The nanobody covers a patch of its target, a polymerase nucleotidyl transferase domain-containing protein, where a helix lies beside a strand that runs into the end of the chain. All structures and binding changes here come from computation, with nothing measured in the lab.

Target sequence: MPVRSLNSSVLKWPDKEAAVLSLLEWTKEIVKNRDDIVKVGYFGSYARGDWGVGSDLDIIVIVKKSEIPFDKRSAEWDTEGISVPVDLLVYTEEEYENMKTSNSGFCRAIEKEVEWIYPY

Starting nanobody: QVQLVESGGGLVQAGGSLRLACIASGRISSNFAMAWFRQAPGKEREFVAAITLRDGSTYYGESVKGRFTISRDNAKNTVYLQMNRLKPEDTAVYFCAAAYAIPGLPFTEELAVFWGQGTQVTVSS

The two are predicted to dock like this:
């Protein structure tokens, strides 16, 4: 994981505010440039409040449709502007609704803690 | 598109009161708070008060705590700022904003997505 701040002896790990603000700016840019974004949110340690040095920001994006297999979608997204390492999940709207209908343990965990930042 | 319109500003003597209103048009996610910021001449914009849309929790800047009260009328989609015991230091342009309410973070202008045009409050000594 590239940790730009920690590769310099004079820089430190970004706090939650810096990480979340970079995500908000990233979100503003992607929704400006695409009309297929349904929802954007974050979950995991940053949403729970138990993040620390080395924590990845867990991001979930829901798009209308995708022809890219689920396990290859995150590589198509540029997250360079986000100030901490990112774990990105990209679901289609249909896939996410199917997970909610099946009541998967993973979907329940996400729904319990996710902070949706888009739509506004 | 969301639009925020402030009203209620004006000139008042020190010790007096004013009530600002902010009317929102359009829909705003419950993940937001409605907030007031203010900017005095030559100074940076500072947080004044906020009320969260999800549960109505209120937050106040230290300089106004105990003197200002934020409230919301859900039926009218309107947020109020009651300002009592006004001081010359309260002189500023007051802005209504819709800002993200992020757990563990203070309200800053960087969290605001929608802004009103501002209303002038002037407190004479």
């Amino acid at each position: 994981m590239p940790v730009r701040s920690l590769n310099s002896s004079v820089l430190k790990w970004p706090d939650k505010e810096a990480a979340v603000l970079s995500l908000l700016e990233w979100t503003k840019e992607i929704v400006k440039n695409r009309d297929d974004i349904v929802k954007v949110g974050y979950f995991g340690s940053y949403a729970r409040g138990d993040w620390g040095v080395g924590s990845d920001l867990d991001i979930i994006v829901i798009v209308k449709k995708s022809e890219i297999p689920f396990d290859k979608r995150s590589a198509e997204w540029d997250t360079e502007g986000i100030s901490v390492p990112v774990d990105l999940l990209v679901y289609t709207e249909e896939e996410y609704e199917n997970m909610k209908t099946s009541n998967s343990g993973f979907c329940r965990a996400i729904e319990k803690e996710v902070e949706w930042i888009y739509p506004y | 598109q969301v639009q925020l319109v402030e009203s209620g500003g004006g000139l008042v003597q020190a010790g007096g009161s004013l009530r600002l209103a902010c009317i929102a048009s359009g829909r705003i996610s419950s993940n937001f708070a409605m907030a007031w910021f203010r900017q005095a001449p030559g100074k940076e914009r500072e947080f004044v008060a906020a009320i969260t849309l999800r549960d109505g929790s209120t937050y106040y800047g230290e300089s106004v705590k105990g003197r200002f009260t934020i409230s919301r009328d859900n039926a009218k989609n309107t947020v109020y700022l009651q300002m009592n015991r006004l001081k010359p230091e309260d002189t500023a342009v007051y802005f209504c904003a819709a800002a993200y309410a992020i757990p563990g973070l203070p309200f800053t202008e960087e969290l605001a997505v929608f802004w009103g045009q501002g209303t002038q409050v002037t407190v004479s000594s």

Numbering is sequential along each chain, not by an antibody scheme. The target's helix offers Lys16, Glu17, Val20, Leu21 and Leu24, and the neighboring stretch runs from Glu115 to Tyr120. The nanobody meets them with its CDR1 and CDR3 loops. Each step makes two replacements in the reference, the best nanobody so far.

Step 1 combines p.Phe32Trp and p.Pro103Ala. Honestly, the mutant looks like a large setback in predicted binding. In the reference, Phe32 rests against the target's Tyr120, and the backbone of Pro103 hydrogen-bonds to its Lys16. The mutant cannot be placed reliably, so neither extra bulk nor a looser loop can be singled out.

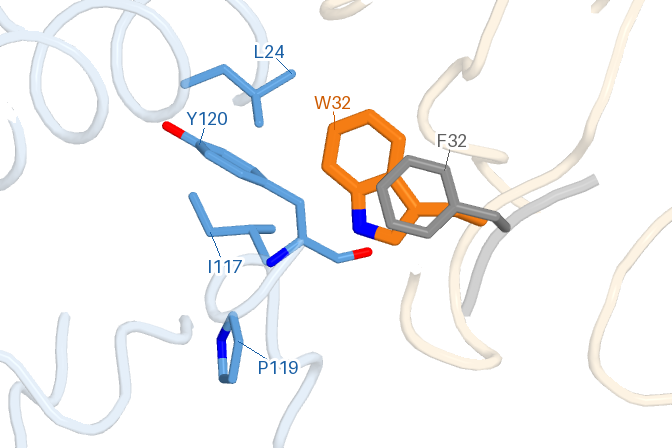
The p.Phe32Trp site with target Leu24, Ile117, Pro119 and Tyr120, showing the old side chain in gray, the new in orange and target residues in blue. Each close-up shows one of several predicted models, with close polar atoms joined by dashes; the text follows the consensus of the predictions, so the two can differ.

Step 2 pairs p.Tyr100Arg with p.Pro103Ile. All told, the variant is predicted to bind much more weakly. Tyr100 lies against the target's Leu24 and Ile117 and hydrogen-bonds to the Ile117 backbone. Charged arginine plausibly suits that greasy spot poorly, though no dependable pose emerges to show it.

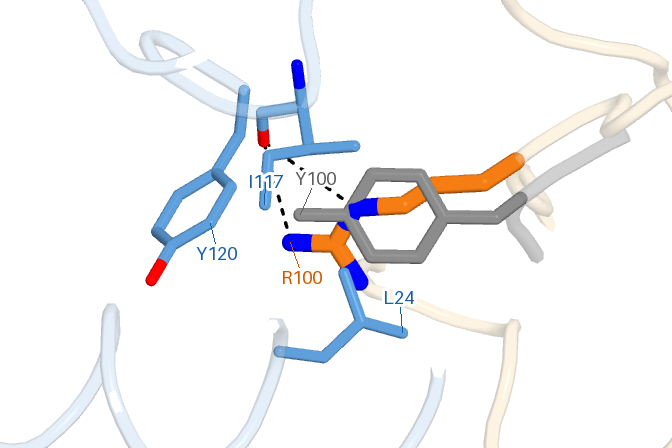
The p.Tyr100Arg site with target Leu24, Ile117 and Tyr120.

For step 3, p.Ser29Tyr with p.Tyr100Met, the result is a large predicted affinity loss. Ser29 only grazes the target's Pro119 and Tyr120, so Tyr100 has more to lose. Methionine is hydrophobic but lacks its ring and hydroxyl, and the binding mode becomes uncertain.

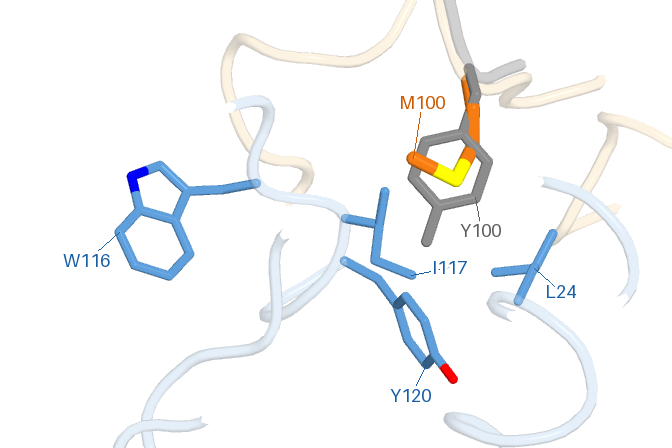
The p.Tyr100Met site with target Leu24, Trp116, Ile117 and Tyr120.

Step 4 brings p.Phe32Pro and p.Tyr100Phe, and the modelled binding looks far worse. No trustworthy pose remains. Phenylalanine removes only the hydroxyl of Tyr100, but proline also takes away a ring that meets the target's Tyr120, so the hydroxyl's own worth stays unknown.

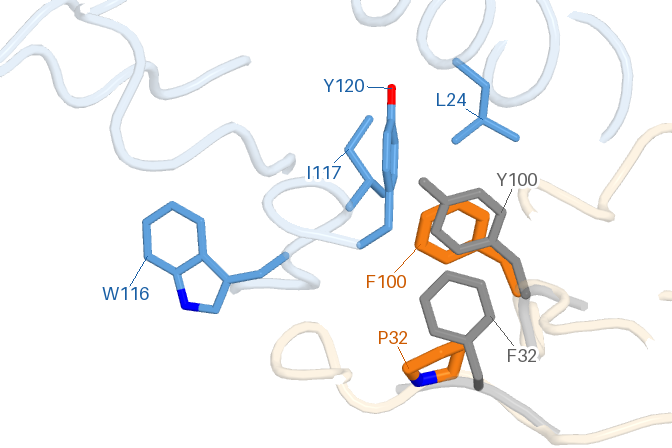
The p.Tyr100Phe and p.Phe32Pro sites with target Leu24, Trp116, Ile117 and Tyr120.

Step 5 tries p.Tyr100Val and p.Phe114Leu. The variant is expected to bind much more weakly. Smaller aliphatic groups replace two rings, one against the target's Leu24 and Ile117, the other against its Tyr120. Lost packing could explain why the model finds no convincing placement.

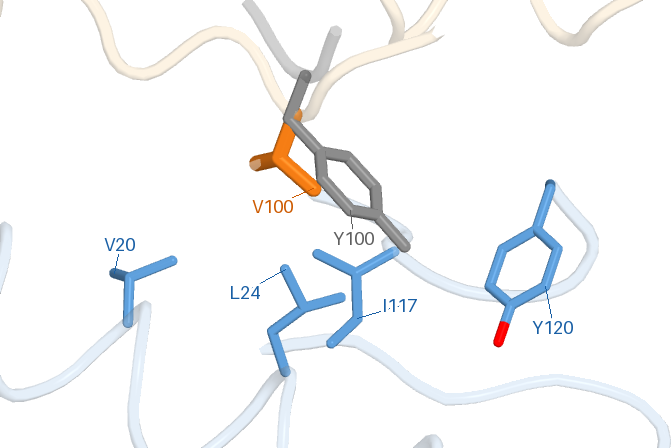
The p.Tyr100Val site with target Val20, Leu24, Ile117 and Tyr120.

In step 6, p.Leu105Gly with p.Phe114Leu gives a predicted affinity loss. Leu114 still reaches the target's Tyr120, but glycine gives up the packing of Leu105 on Lys16 and Glu17. The nanobody shifts: Tyr100 trades its hydrogen bond to Ile117 for one to the target's Tyr42, and Pro103 loses its bond to Lys16. New packing on the target's Val20 and Ile117 apparently fails to compensate.

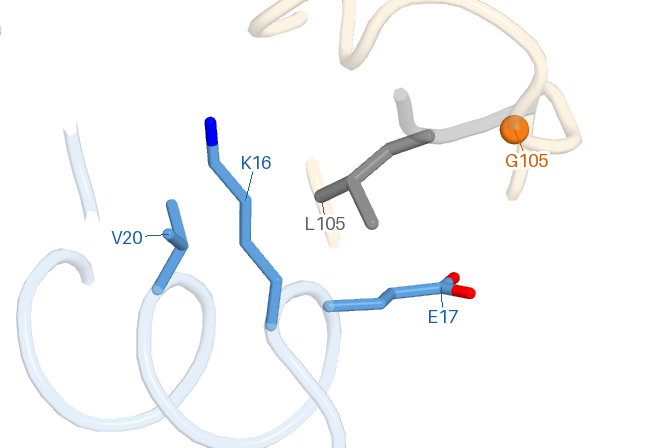
The p.Leu105Gly site with target Lys16, Glu17 and Val20.

Step 7 joins p.Ile102Tyr and p.Val113Pro. Honestly, the prediction looks far poorer. Ile102 sits on the target's Val20, and Val113 on its Tyr120. Tyrosine may crowd the helix, or proline may distort CDR3, but the pose is too uncertain to tell.

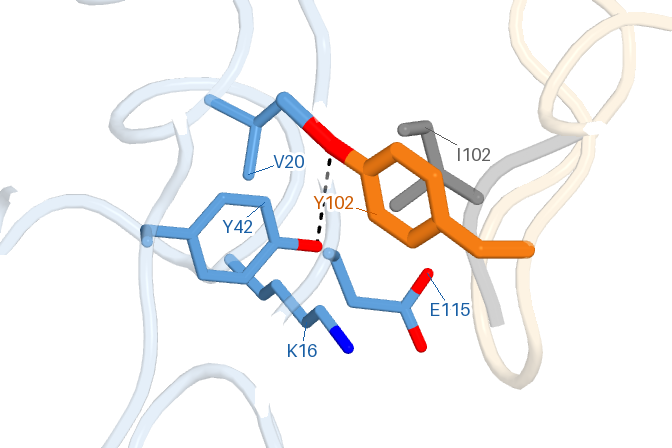
The p.Ile102Tyr site with target Lys16, Val20, Tyr42 and Glu115.

Step 8 introduces p.Asn31Tyr and p.Thr108Lys. All told, the variant is predicted to bind more strongly. Asn31 offers a hydrogen bond to the backbone of the target's Trp116, whereas Tyr31 packs against Trp116 and Ile117 and bonds to the Pro119 backbone. Thr108 merely brushes the target's Glu17, while the longer, positive Lys108 forms a salt bridge with it. Nanobody Ser29 also gains hydrogen bonds to the Pro119 and Tyr120 backbone. Either replacement could drive the gain, and both enter the reference.

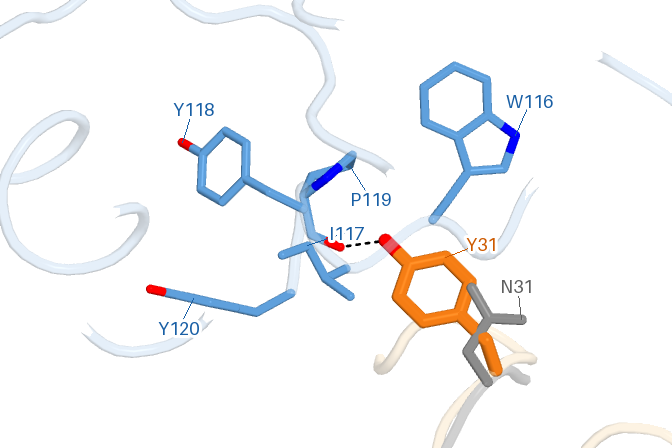
The p.Asn31Tyr site with target Trp116, Ile117, Tyr118, Pro119 and Tyr120.

Step 9, p.Pro103Leu with p.Phe114Val, brings a steep predicted affinity loss. Leu103 keeps neither the proline's bond to the target's Lys16 nor its packing on Glu115, and Val114 scarcely reaches Tyr120. The nanobody shifts, undoing the hydrogen bonds of Ser29 and pulling Tyr31 off the target's Ile117. Proline's rigidity may help hold CDR3 in place.

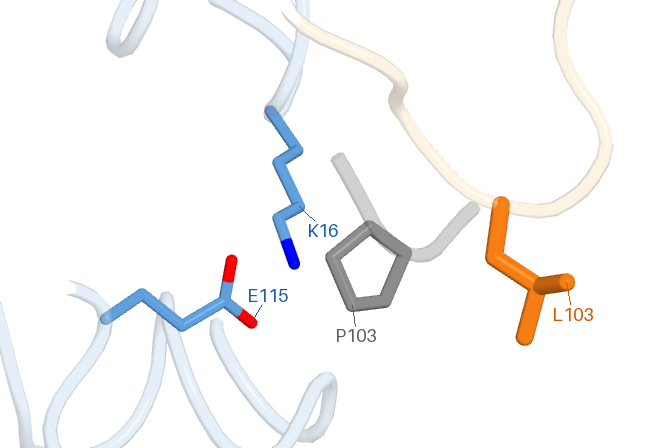
The p.Pro103Leu site with target Lys16 and Glu115.

Step 10 combines p.Arg27Gly and p.Leu105Pro, and computed binding looks much worse. Arg27 has little contact with the target's Tyr120, while Leu105 covers Lys16 and Glu17. Losing that cover is a plausible cause, though the variant has no reliable pose.

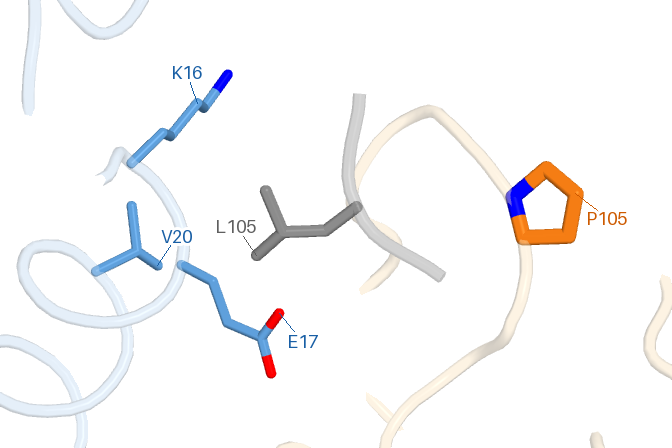
The p.Leu105Pro site with target Lys16, Glu17 and Val20, with the variant laid onto the reference pose.

Step 11 pairs p.Ser29Asn with p.Leu105Asp. The variant is predicted to bind far more weakly, with no clear placement. Ser29 hydrogen-bonds to the end of the target chain, and asparagine may fit differently. Aspartate replaces a hydrophobic group with a negative charge near the target's Glu17, which could repel it.

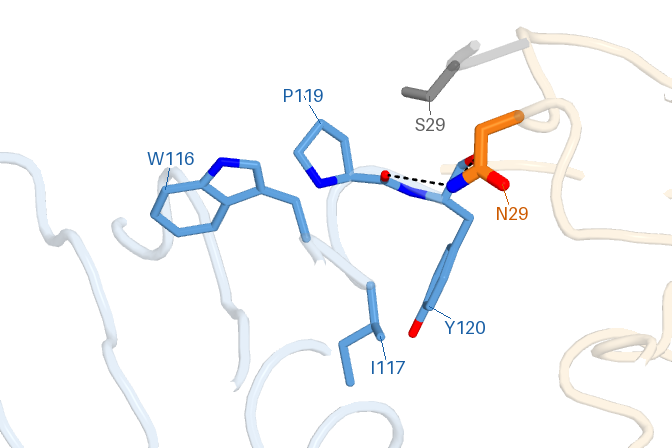
The p.Ser29Asn site with target Trp116, Ile117, Pro119 and Tyr120.

For step 12, p.Arg27Trp with p.Phe32Ser, predicted affinity falls sharply. Arg27 is peripheral, but serine is probably too small and polar to stand in for Phe32 against the target's Tyr120. The new contacts cannot be read with confidence.

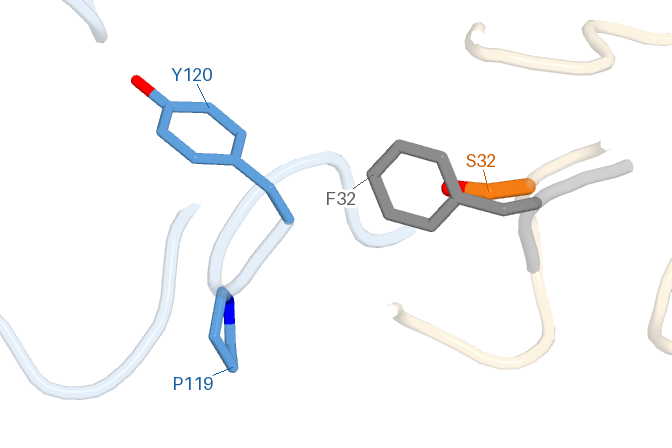
The p.Phe32Ser site with target Pro119 and Tyr120.

Step 13 tries p.Phe32Met and p.Phe114Ser. Honestly, the mutant looks like a major step backward in the model. Both phenylalanines lie against the target's Tyr120. Met32 preserves that contact while Ser114 loses it, which points toward position 114 without clearing methionine.

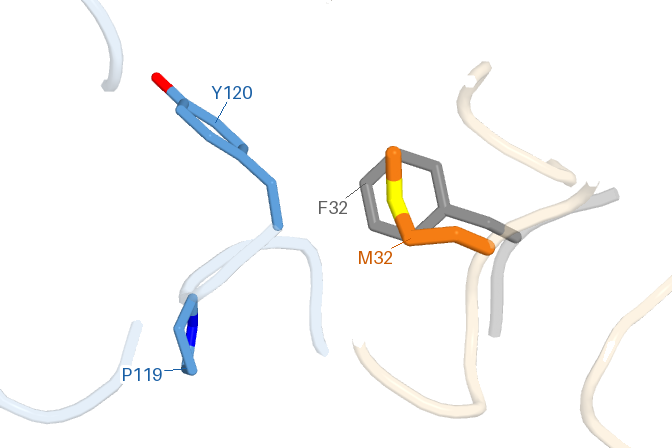
The p.Phe32Met site with target Pro119 and Tyr120.

Step 14 brings p.Ile28Leu and p.Glu110Arg. All told, the variant is expected to bind more strongly. The contacts do not explain why: residue 28 still only skims the target's Tyr120, and residue 110 still leans on Leu21. Reversing the charge near a helix that bears Glu17 might help, but that is inference. Both replacements join the reference.

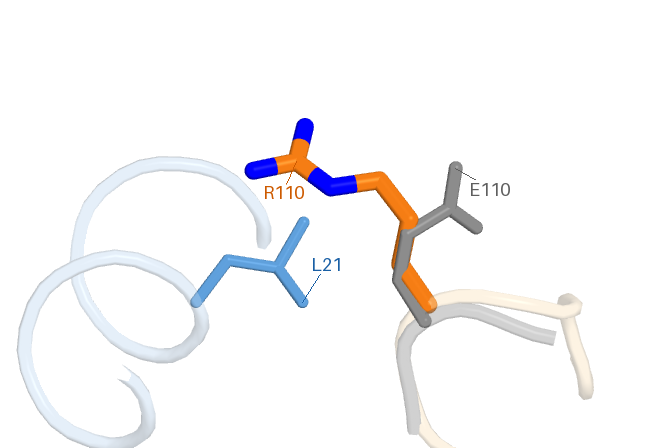
The p.Glu110Arg site with target Leu21.

In step 15, p.Leu28Glu with p.Leu105Gly gives a large predicted affinity loss and no credible pose. Glycine again strips the packing from the target's Lys16 and Glu17. The drop exceeds that of step 6, but both the accompanying replacement and the reference differ.

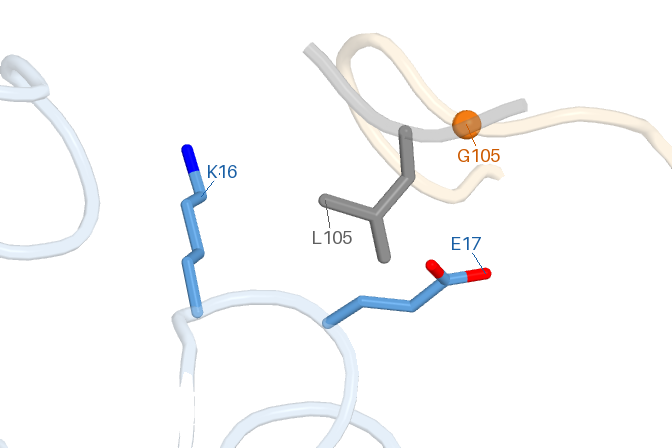
The p.Leu105Gly site with target Lys16 and Glu17.

Step 16 joins p.Phe32Leu and p.Leu105Lys, and predicted binding looks far worse, with the placement unresolved. Leucine removes a ring from beside the target's Tyr120. Lysine could complement the target's Glu17 but would also neighbor Lys16, so position 105 may need hydrophobic packing more than either charge.

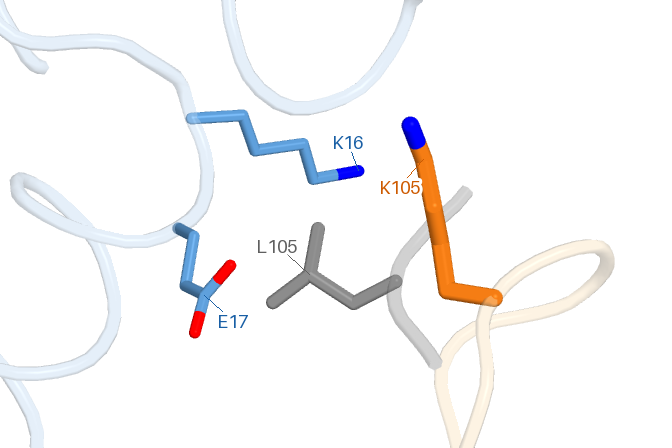
The p.Leu105Lys site with target Lys16 and Glu17, with the variant laid onto the reference pose.

Step 17 introduces p.Ser29Tyr and p.Pro106Ser. The variant is predicted to bind more strongly. Tyr29 exchanges the serine's hydrogen bonds for packing against the rings of the target's Pro119 and Tyr120, although Tyr31 loses a bond to the Tyr118 backbone and Tyr100 loses contact with Tyr120. Residue 106 makes no lasting contact before or after, but could affect loop shape. Both replacements enter the reference. Tyr29 also appears in step 3, where the loss of Tyr100 may mask any benefit.

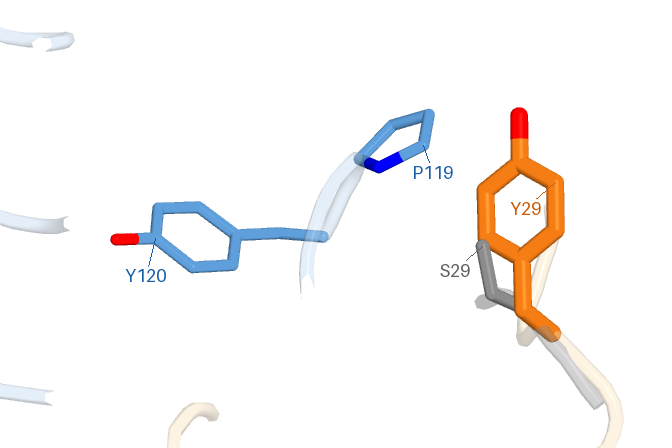
The p.Ser29Tyr site with target Pro119 and Tyr120.

Step 18, p.Arg54Asn with p.Leu111Ile, brings a large predicted affinity loss. Asn54, in CDR2, drops the arginine's faint contact with the target's Glu115, while Ile111 packs on Leu24, which Leu111 only grazes. A lost charge attraction is possible, but the contacts do not account for so large a fall.

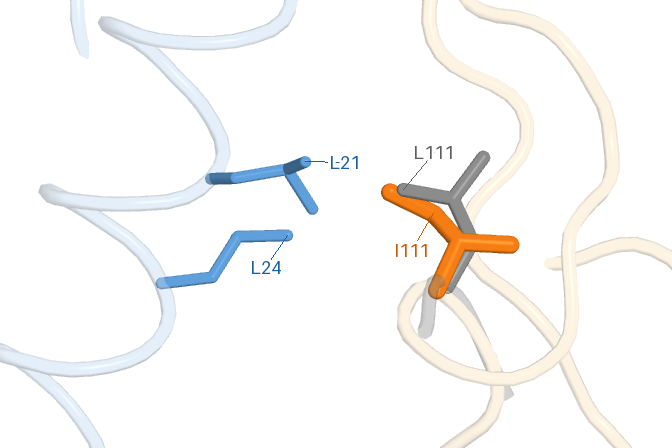
The p.Leu111Ile site with target Leu21 and Leu24.

The best design carries p.Ile28Leu, p.Ser29Tyr, p.Asn31Tyr, p.Pro106Ser, p.Thr108Lys and p.Glu110Arg. It is predicted to bind far better than the starting nanobody, with a confidently modelled interface.

Final nanobody: QVQLVESGGGLVQAGGSLRLACIASGRLYSYFAMAWFRQAPGKEREFVAAITLRDGSTYYGESVKGRFTISRDNAKNTVYLQMNRLKPEDTAVYFCAAAYAIPGLSFKERLAVFWGQGTQVTVSS

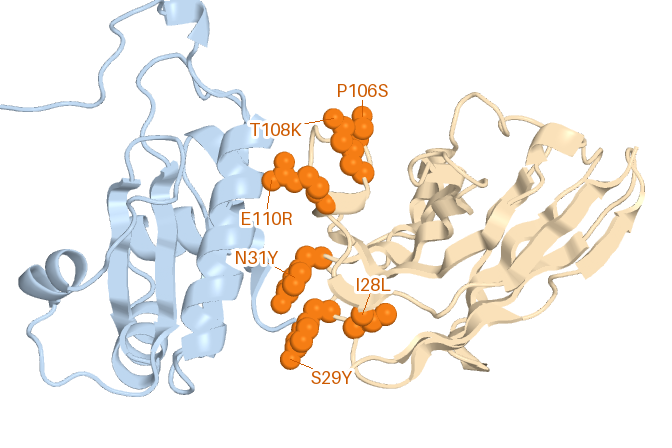
The final complex, with the target in pale blue, the nanobody in pale orange and the side chains that differ from the start as orange spheres.

The predictions favor aromatic side chains around the end of the target chain: nanobody Tyr29 on Pro119 and Tyr120, Tyr31 on Trp116 and Ile117, and Phe32 and Phe114, helped by Val113, on Tyr120. Tyr100 links the target's Leu24 and Ile117, combining packing with a hydrogen bond to the strand's backbone. Along the helix, they favor nonpolar Ile102 on Val20, rigid Pro103 by Lys16 and Leu105 across Lys16 and Glu17, with positive Lys108 at Glu17 and Arg110 over Leu21.

Because replacements come in pairs, these preferences remain inferences. Still, the predictions argue against replacing nanobody Phe32, Tyr100 or Pro103, shrinking Phe114, or putting glycine, proline or a charge at position 105. Their gains come from keeping that core and changing the residues around it.